Scientist: What surface does this antibody Fv cover on its target, the XRE-family DNA-binding transcriptional regulator from the Chryseobacterium group?

The target is: MQLRIKEVAKRKGYTMVRLSEILKLDATTMSRYNSGTVEPPLSRLEQIAKELDCEIVELLPVGEKFGHWEINGEWLGIRKK

The starting Fv is: VH: QVQLQESGPGLVKPSETLSLTCTVSGFSVSRYDWHWVRQAPGKGLEWLGVISKLEHTMYNTPFTSRLTISVDTSKNQFSLKLSSVTAADTAVYYCARATANAIDHWGQGTLVTVSS VL: EIVLTQSPDFQSVTPKEKVTITCRASQSVDFALHWYQQKPDQSPKLLIKHVDTLESGIPSRFSGSGSGTDFTLTINSLEAEDAATYYCQQSNRLPITFGQGTKLEIK

Colleague: It covers a patch of helices and adjoining loops, rich in charged side chains. Bare residue names belong to the target, while H: and L: mark the heavy and light chains, each numbered sequentially. All structures and changes in binding here are computed, not measured. Each design is made from the best so far, the incumbent, and compared with it.

Scientist: In CDR-L3, L:S91 only grazes R18. What does L:S91->F do?

Colleague: Predicted affinity is lower. The phenylalanine does lie against R18, but its ring may be too bulky for this spot.

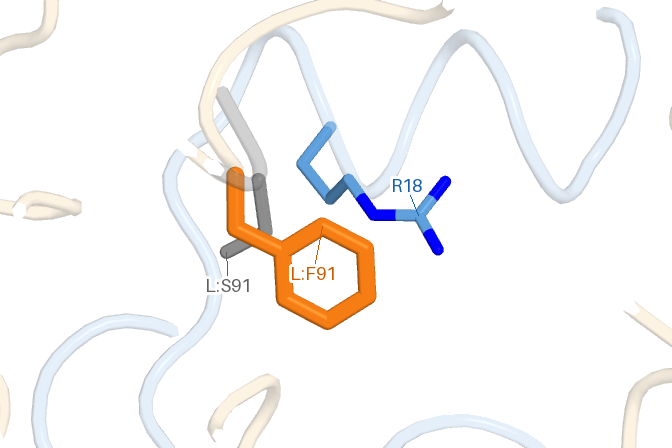
L:S91->F beside R18, with the old side chain gray, the new one orange and target residues blue. Dashes in these pictures mark polar contacts in a single prediction; some don't hold up in repeat predictions, and the text doesn't count them.

Scientist: And H:K53->N/H:A100->S? The CDR-H2 lysine rests on E51 and hydrogen-bonds to its backbone, while the CDR-H3 alanine brushes K12, G13 and Y14.

Colleague: Predicted affinity is far lower, and no reliable complex emerges. Losing a long, positive side chain beside E51 could be responsible, though the mutations aren't separated.

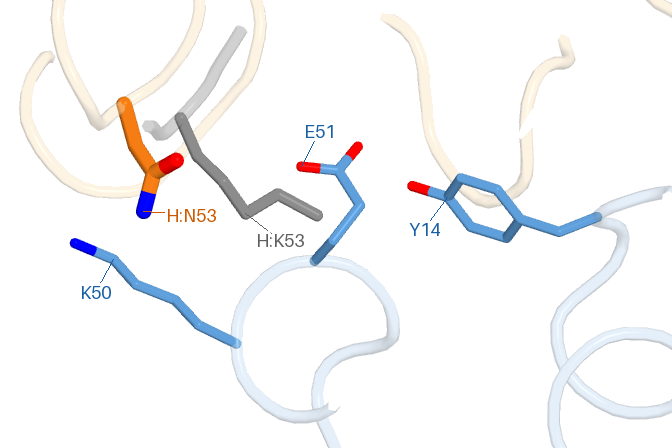
H:K53->N laid onto the incumbent's pose, with Y14, K50 and E51.

Scientist: L:F31 in CDR-L1 lies across K10, G13, Y14 and T15. What about L:F31->Y?

Colleague: That lowers predicted affinity. Tyrosine keeps those contacts and hydrogen-bonds to the Y14 backbone, while H:L54 reaches Q47 and the L:S91 backbone bonds to R18. The contacts don't explain the loss.

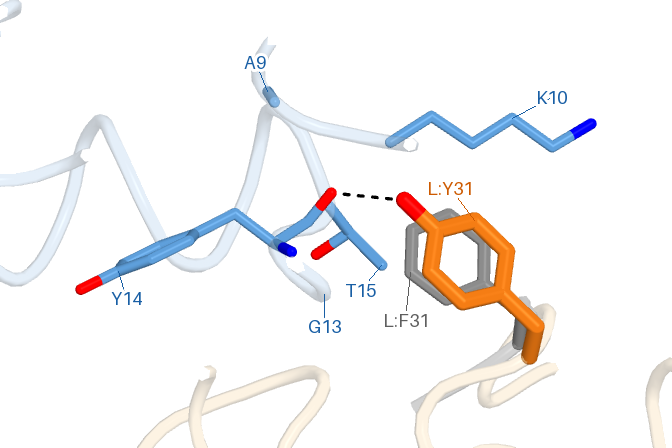
L:F31->Y with A9, K10, G13, Y14 and T15.

Scientist: Take H:D33->K/H:M58->E/L:A32->R. The aspartate sits near the similarly charged E51, the methionine contacts I22 and K24, and the alanine skims T15.

Colleague: Predicted affinity is much lower, with no dependable placement of the Fv. Charge beside the nonpolar I22, or arginine crowding an alanine's space, might outweigh any relief near E51.

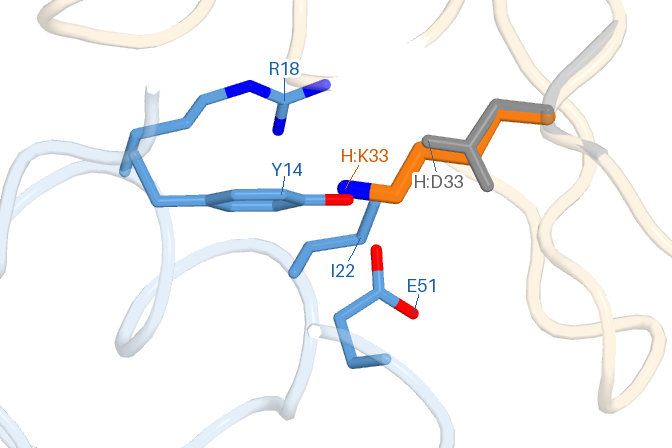
H:D33->K superimposed on the incumbent's pose, with Y14, R18, I22 and E51.

Scientist: How does H:M58->V/L:F31->L/L:R93->H fare? It replaces that same methionine, the ring over G13 and its neighbors, and an arginine lying on V17.

Colleague: It has far lower predicted affinity, and its binding geometry is uncertain. All the replacements are shorter, so packing may suffer in several places.

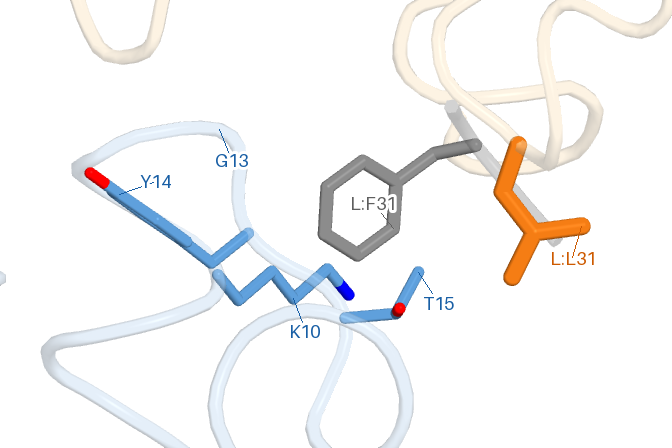
L:F31->L with K10, G13, Y14 and T15.

Scientist: What about H:A100->Q/L:N92->Y/L:I96->V? The alanine brushes K12 through Y14, the asparagine touches and hydrogen-bonds to T15, and the isoleucine grazes R18.

Colleague: Predicted affinity is higher, so this replaces the start as incumbent. H:Q100 rests on K12, L:Y92 covers T15 and V17 with a backbone hydrogen bond to T15, and L:V96 still grazes R18. Elsewhere H:D33 bonds to Y14, the H:T57 backbone bonds to K24 and H:L54 reaches Q47, while L:D30 leaves T15. Broader packing plausibly helps, but no single mutation can take the credit.

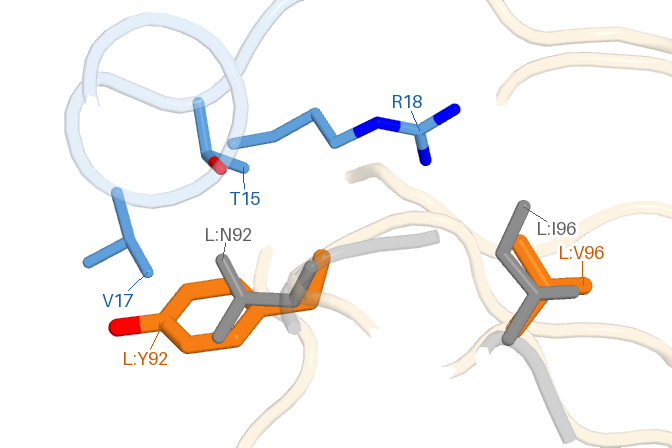
L:N92->Y/L:I96->V with T15, V17 and R18.

Scientist: L:A32 makes only faint contact with T15. What happens with L:A32->N?

Colleague: Predicted affinity drops sharply, despite a new hydrogen bond to the G13 backbone. Fitting a larger, polar group here may cost more than that bond returns.

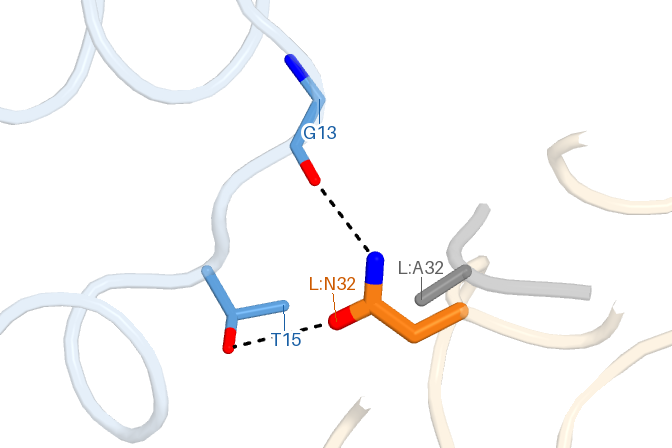
L:A32->N with G13 and T15.

Scientist: And H:V50->I/L:Y92->V/L:L94->F? The valine skims I22, the tyrosine covers T15 and V17, and the leucine lies against R18 and E21.

Colleague: Predicted affinity is about the same, so the incumbent stays. H:I50 brushes R18 and I22, and L:F94 adds packing against I22. L:V92 gives up V17 but hydrogen-bonds through its backbone to T15 and the R18 backbone. Gains and losses may cancel.

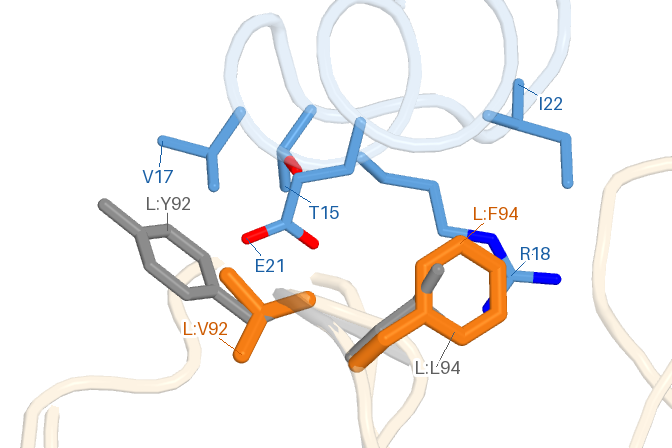
L:L94->F/L:Y92->V with T15, V17, R18, E21 and I22.

Scientist: Consider H:L54->Y/L:S91->D/L:R93->T. In the incumbent, the leucine contacts Q47 and K50, the serine's backbone bonds to R18, and the arginine touches V17 and forms a salt bridge with E21.

Colleague: Predicted affinity is far lower, without a trustworthy bound structure. Removing the E21 salt bridge or enlarging H:L54 could hurt, and the aspartate may contribute too.

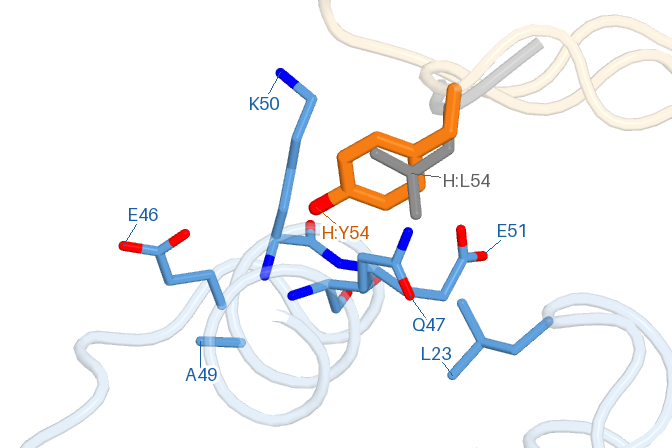
H:L54->Y laid onto the incumbent's pose, with L23, E46, Q47, A49, K50 and E51.

Scientist: What of H:L54->Y/L:Y92->R/L:V96->T? That changes the leucine on Q47 and K50, the tyrosine on T15 and V17, and the valine near R18.

Colleague: Again predicted affinity is much lower, and the Fv can't be placed with confidence. Suspicion falls on the shared H:L54->Y, although an arginine near R18 might also be repelled.

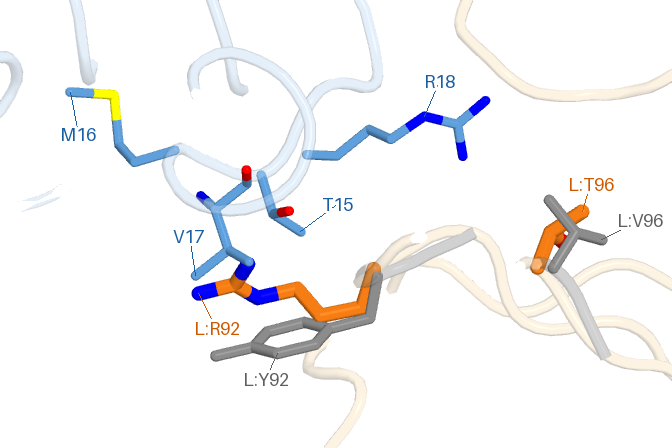
L:Y92->R/L:V96->T overlaid on the incumbent's pose, with T15, M16, V17 and R18.

Scientist: How about H:K53->P/H:H56->Y? The lysine now bonds to Y14, touches K50 and makes a salt bridge with E51. The histidine bonds to the I22 backbone and rests on L23 and K24.

Colleague: The design has far lower predicted affinity and no well-defined complex. Proline cannot supply lysine's charge or hydrogen bonds and may distort CDR-H2, while tyrosine may not fit the histidine's place.

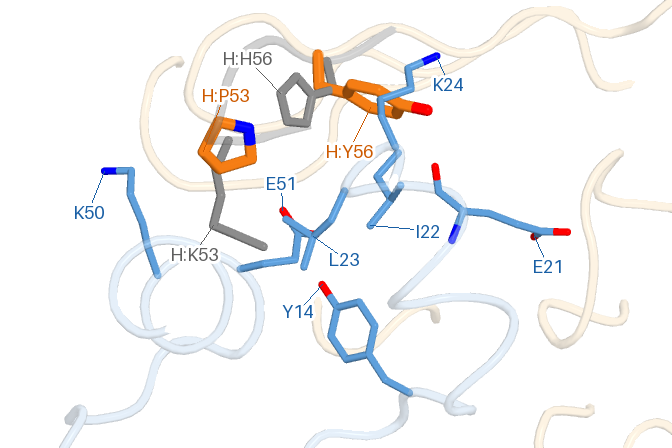
H:K53->P/H:H56->Y on the incumbent's pose, with Y14, E21, I22, L23, K24, K50 and E51.

Scientist: H:H35 in CDR-H1 just reaches R18. What does H:H35->E do?

Colleague: Predicted affinity is higher, and the mutation joins the incumbent. Glutamate forms a salt bridge with R18, which probably more than repays the loss of the L:S91 backbone bond to that arginine.

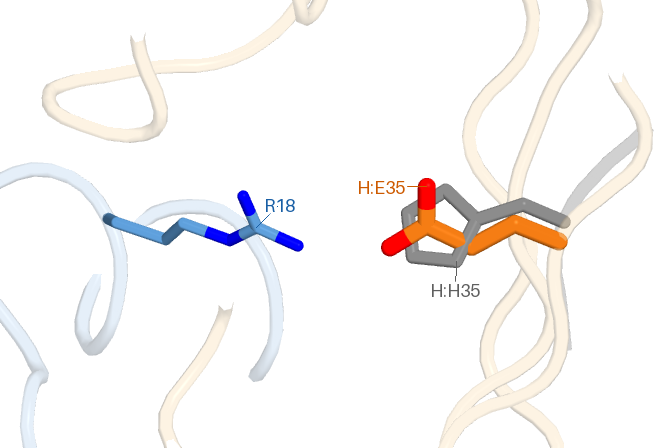
H:H35->E beside R18.

Scientist: And H:S30->D/L:F31->Y/L:H50->T? The serine grazes K50, the phenylalanine spans K10 and G13 through T15, and the CDR-L2 histidine sits on G13.

Colleague: Predicted affinity comes out lower. H:D30 still only grazes K50, and neither L:Y31 nor L:T50 holds a stable contact. Uncovering the loop around G13 is a likely cause.

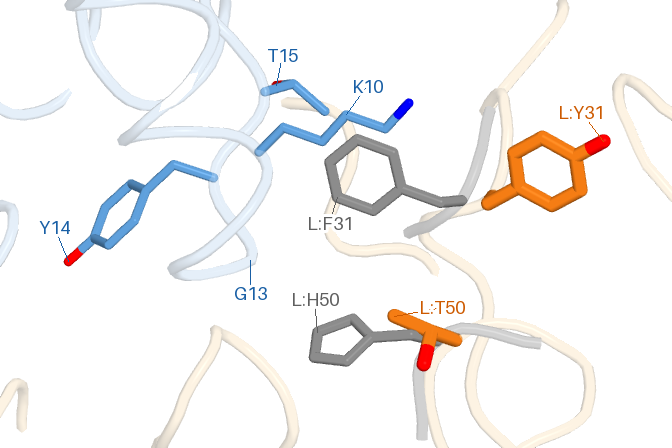
L:F31->Y/L:H50->T with K10, G13, Y14 and T15.

Scientist: What follows from H:D33->T/H:V50->I? The aspartate bonds to Y14 near the negative E51, and the valine skims I22.

Colleague: Predicted affinity is essentially unchanged, and neither mutation is kept. H:I50 settles against I22 and H:T33 only brushes Y14 and E51. H:K53 loses its E51 salt bridge and L:L94 its packing against R18, perhaps offsetting the reduced repulsion.

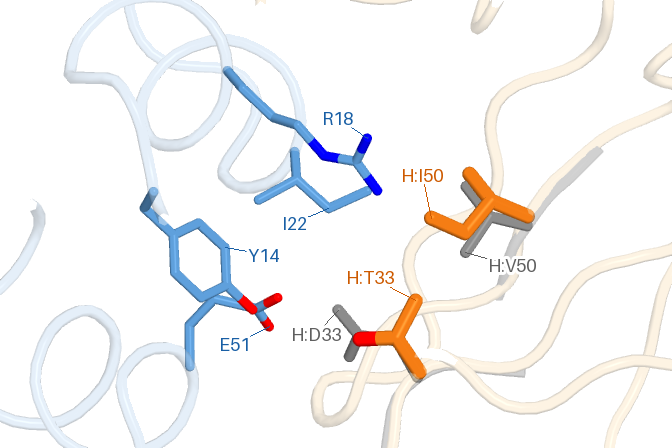
H:D33->T/H:V50->I with Y14, R18, I22 and E51.

Scientist: H:E35 has that salt bridge with R18. What about H:E35->Y?

Colleague: Predicted affinity holds about level, so glutamate stays. Tyrosine hydrogen-bonds to R18, H:V50 gains packing against I22, and H:D33 loses its Y14 bond. This suggests that a polar partner reaching R18 can serve without being charged.

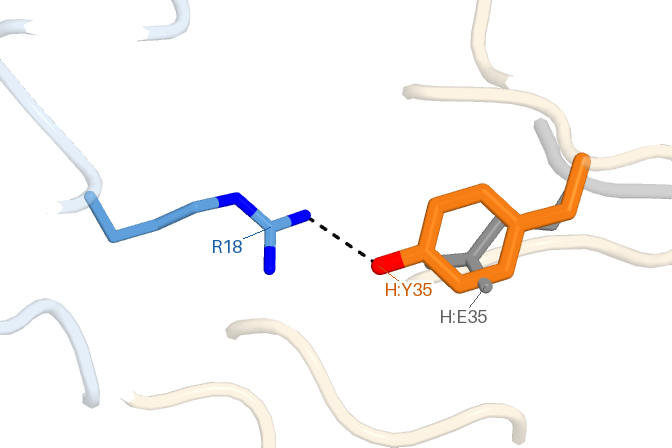
H:E35->Y beside R18.

Scientist: Take L:S91->R/L:V96->I. Both existing residues lightly touch R18, and the serine also brushes T15.

Colleague: Predicted affinity is far lower. L:R91 puts positive charge close to R18, L:I96 remains a marginal contact, and H:S52 comes off I22. Repulsion or crowding from the arginine seems likeliest, since isoleucine merely restores the starting residue.

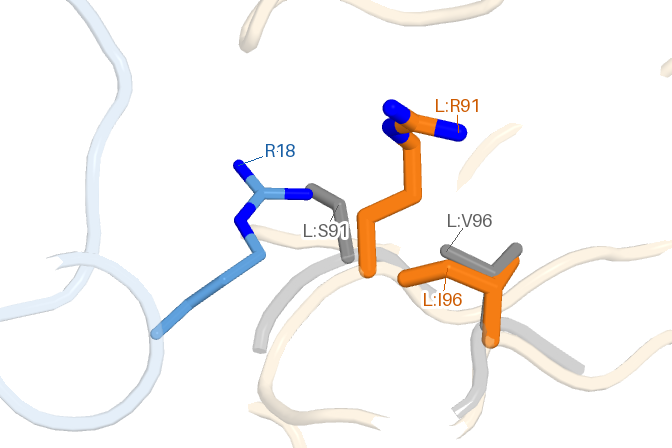
L:S91->R/L:V96->I beside R18.

Scientist: Neither H:W34 nor H:T99 consistently touches the target. How does H:W34->H/H:T99->Y fare?

Colleague: It gives higher predicted affinity and becomes the incumbent. The new residues make no lasting target contact either, and H:D33 loses its Y14 bond, so contacts don't account for the gain. An effect on loop shape is possible.

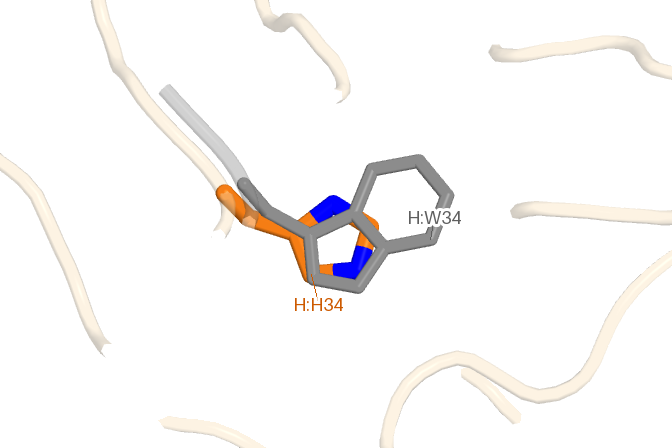
H:W34->H, with no target residue close enough to draw.

Scientist: And H:D33->H/H:L54->H/L:L94->Q? The aspartate is near E51, H:L54 lies on Q47 and K50, and L:L94 lies on R18 and E21.

Colleague: Predicted affinity is much lower. Both histidines hydrogen-bond to E51, and H:H33 and H:M58 gain contact with I22. However, H:H54 leaves Q47, L:Q94 leaves R18 and H:S52 leaves I22. The H:E35 salt bridge to R18 and the H:K53 bond to Y14 also disappear. The new bonds apparently can't cover those losses.

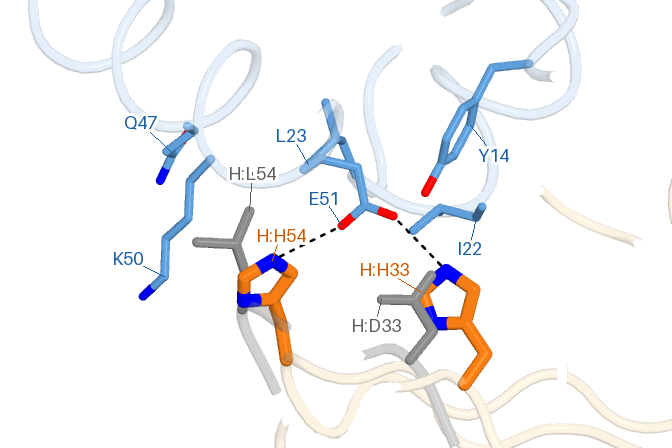
H:L54->H/H:D33->H with Y14, I22, L23, Q47, K50 and E51.

Scientist: Which design is best overall?

Colleague: The one carrying H:W34->H/H:H35->E/H:T99->Y/H:A100->Q/L:N92->Y/L:I96->V. Its predicted affinity is far higher than the start's, and its interface is modelled with confidence.

Its sequence is: VH: QVQLQESGPGLVKPSETLSLTCTVSGFSVSRYDHEWVRQAPGKGLEWLGVISKLEHTMYNTPFTSRLTISVDTSKNQFSLKLSSVTAADTAVYYCARAYQNAIDHWGQGTLVTVSS VL: EIVLTQSPDFQSVTPKEKVTITCRASQSVDFALHWYQQKPDQSPKLLIKHVDTLESGIPSRFSGSGSGTDFTLTINSLEAEDAATYYCQQSYRLPVTFGQGTKLEIK

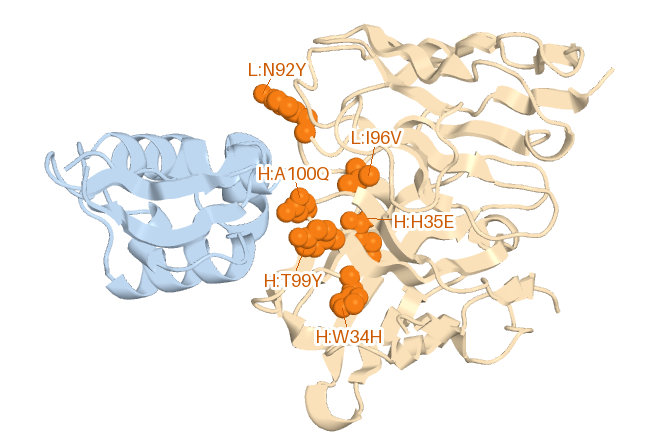
The whole final complex, with the target pale blue, the binder pale orange and side chains that differ from the start as orange spheres.

Scientist: So what does this target want from a binder?

Colleague: The predictions favor a polar partner for R18, either glutamate or tyrosine at H:35, with H:N101 and L:L94 lying against the same arginine. Around G13 and T15, they favor phenylalanine at L:31, a small alanine at L:32 and keeping L:H50. Tyrosine at L:92 and glutamine at H:100 extend the packing to V17 and K12, although their support is joint, and valine at L:92 is tolerated in one combination.

Evidence from combined mutations also favors keeping the positive H:K53 opposite E51 and L:R93 opposite E21, leucine at H:54 against Q47 and K50, and H:H56 and H:M58 along the stretch from I22 to K24. Behind the contacts, H:H34 and H:Y99 are favored as a pair.

The predictions argue against bulk at L:91, and probably charge there too. They also discourage adding hydrogen bonds for their own sake: tyrosine at L:31 and asparagine at L:32 each bond to the target's backbone, yet each lowers predicted affinity.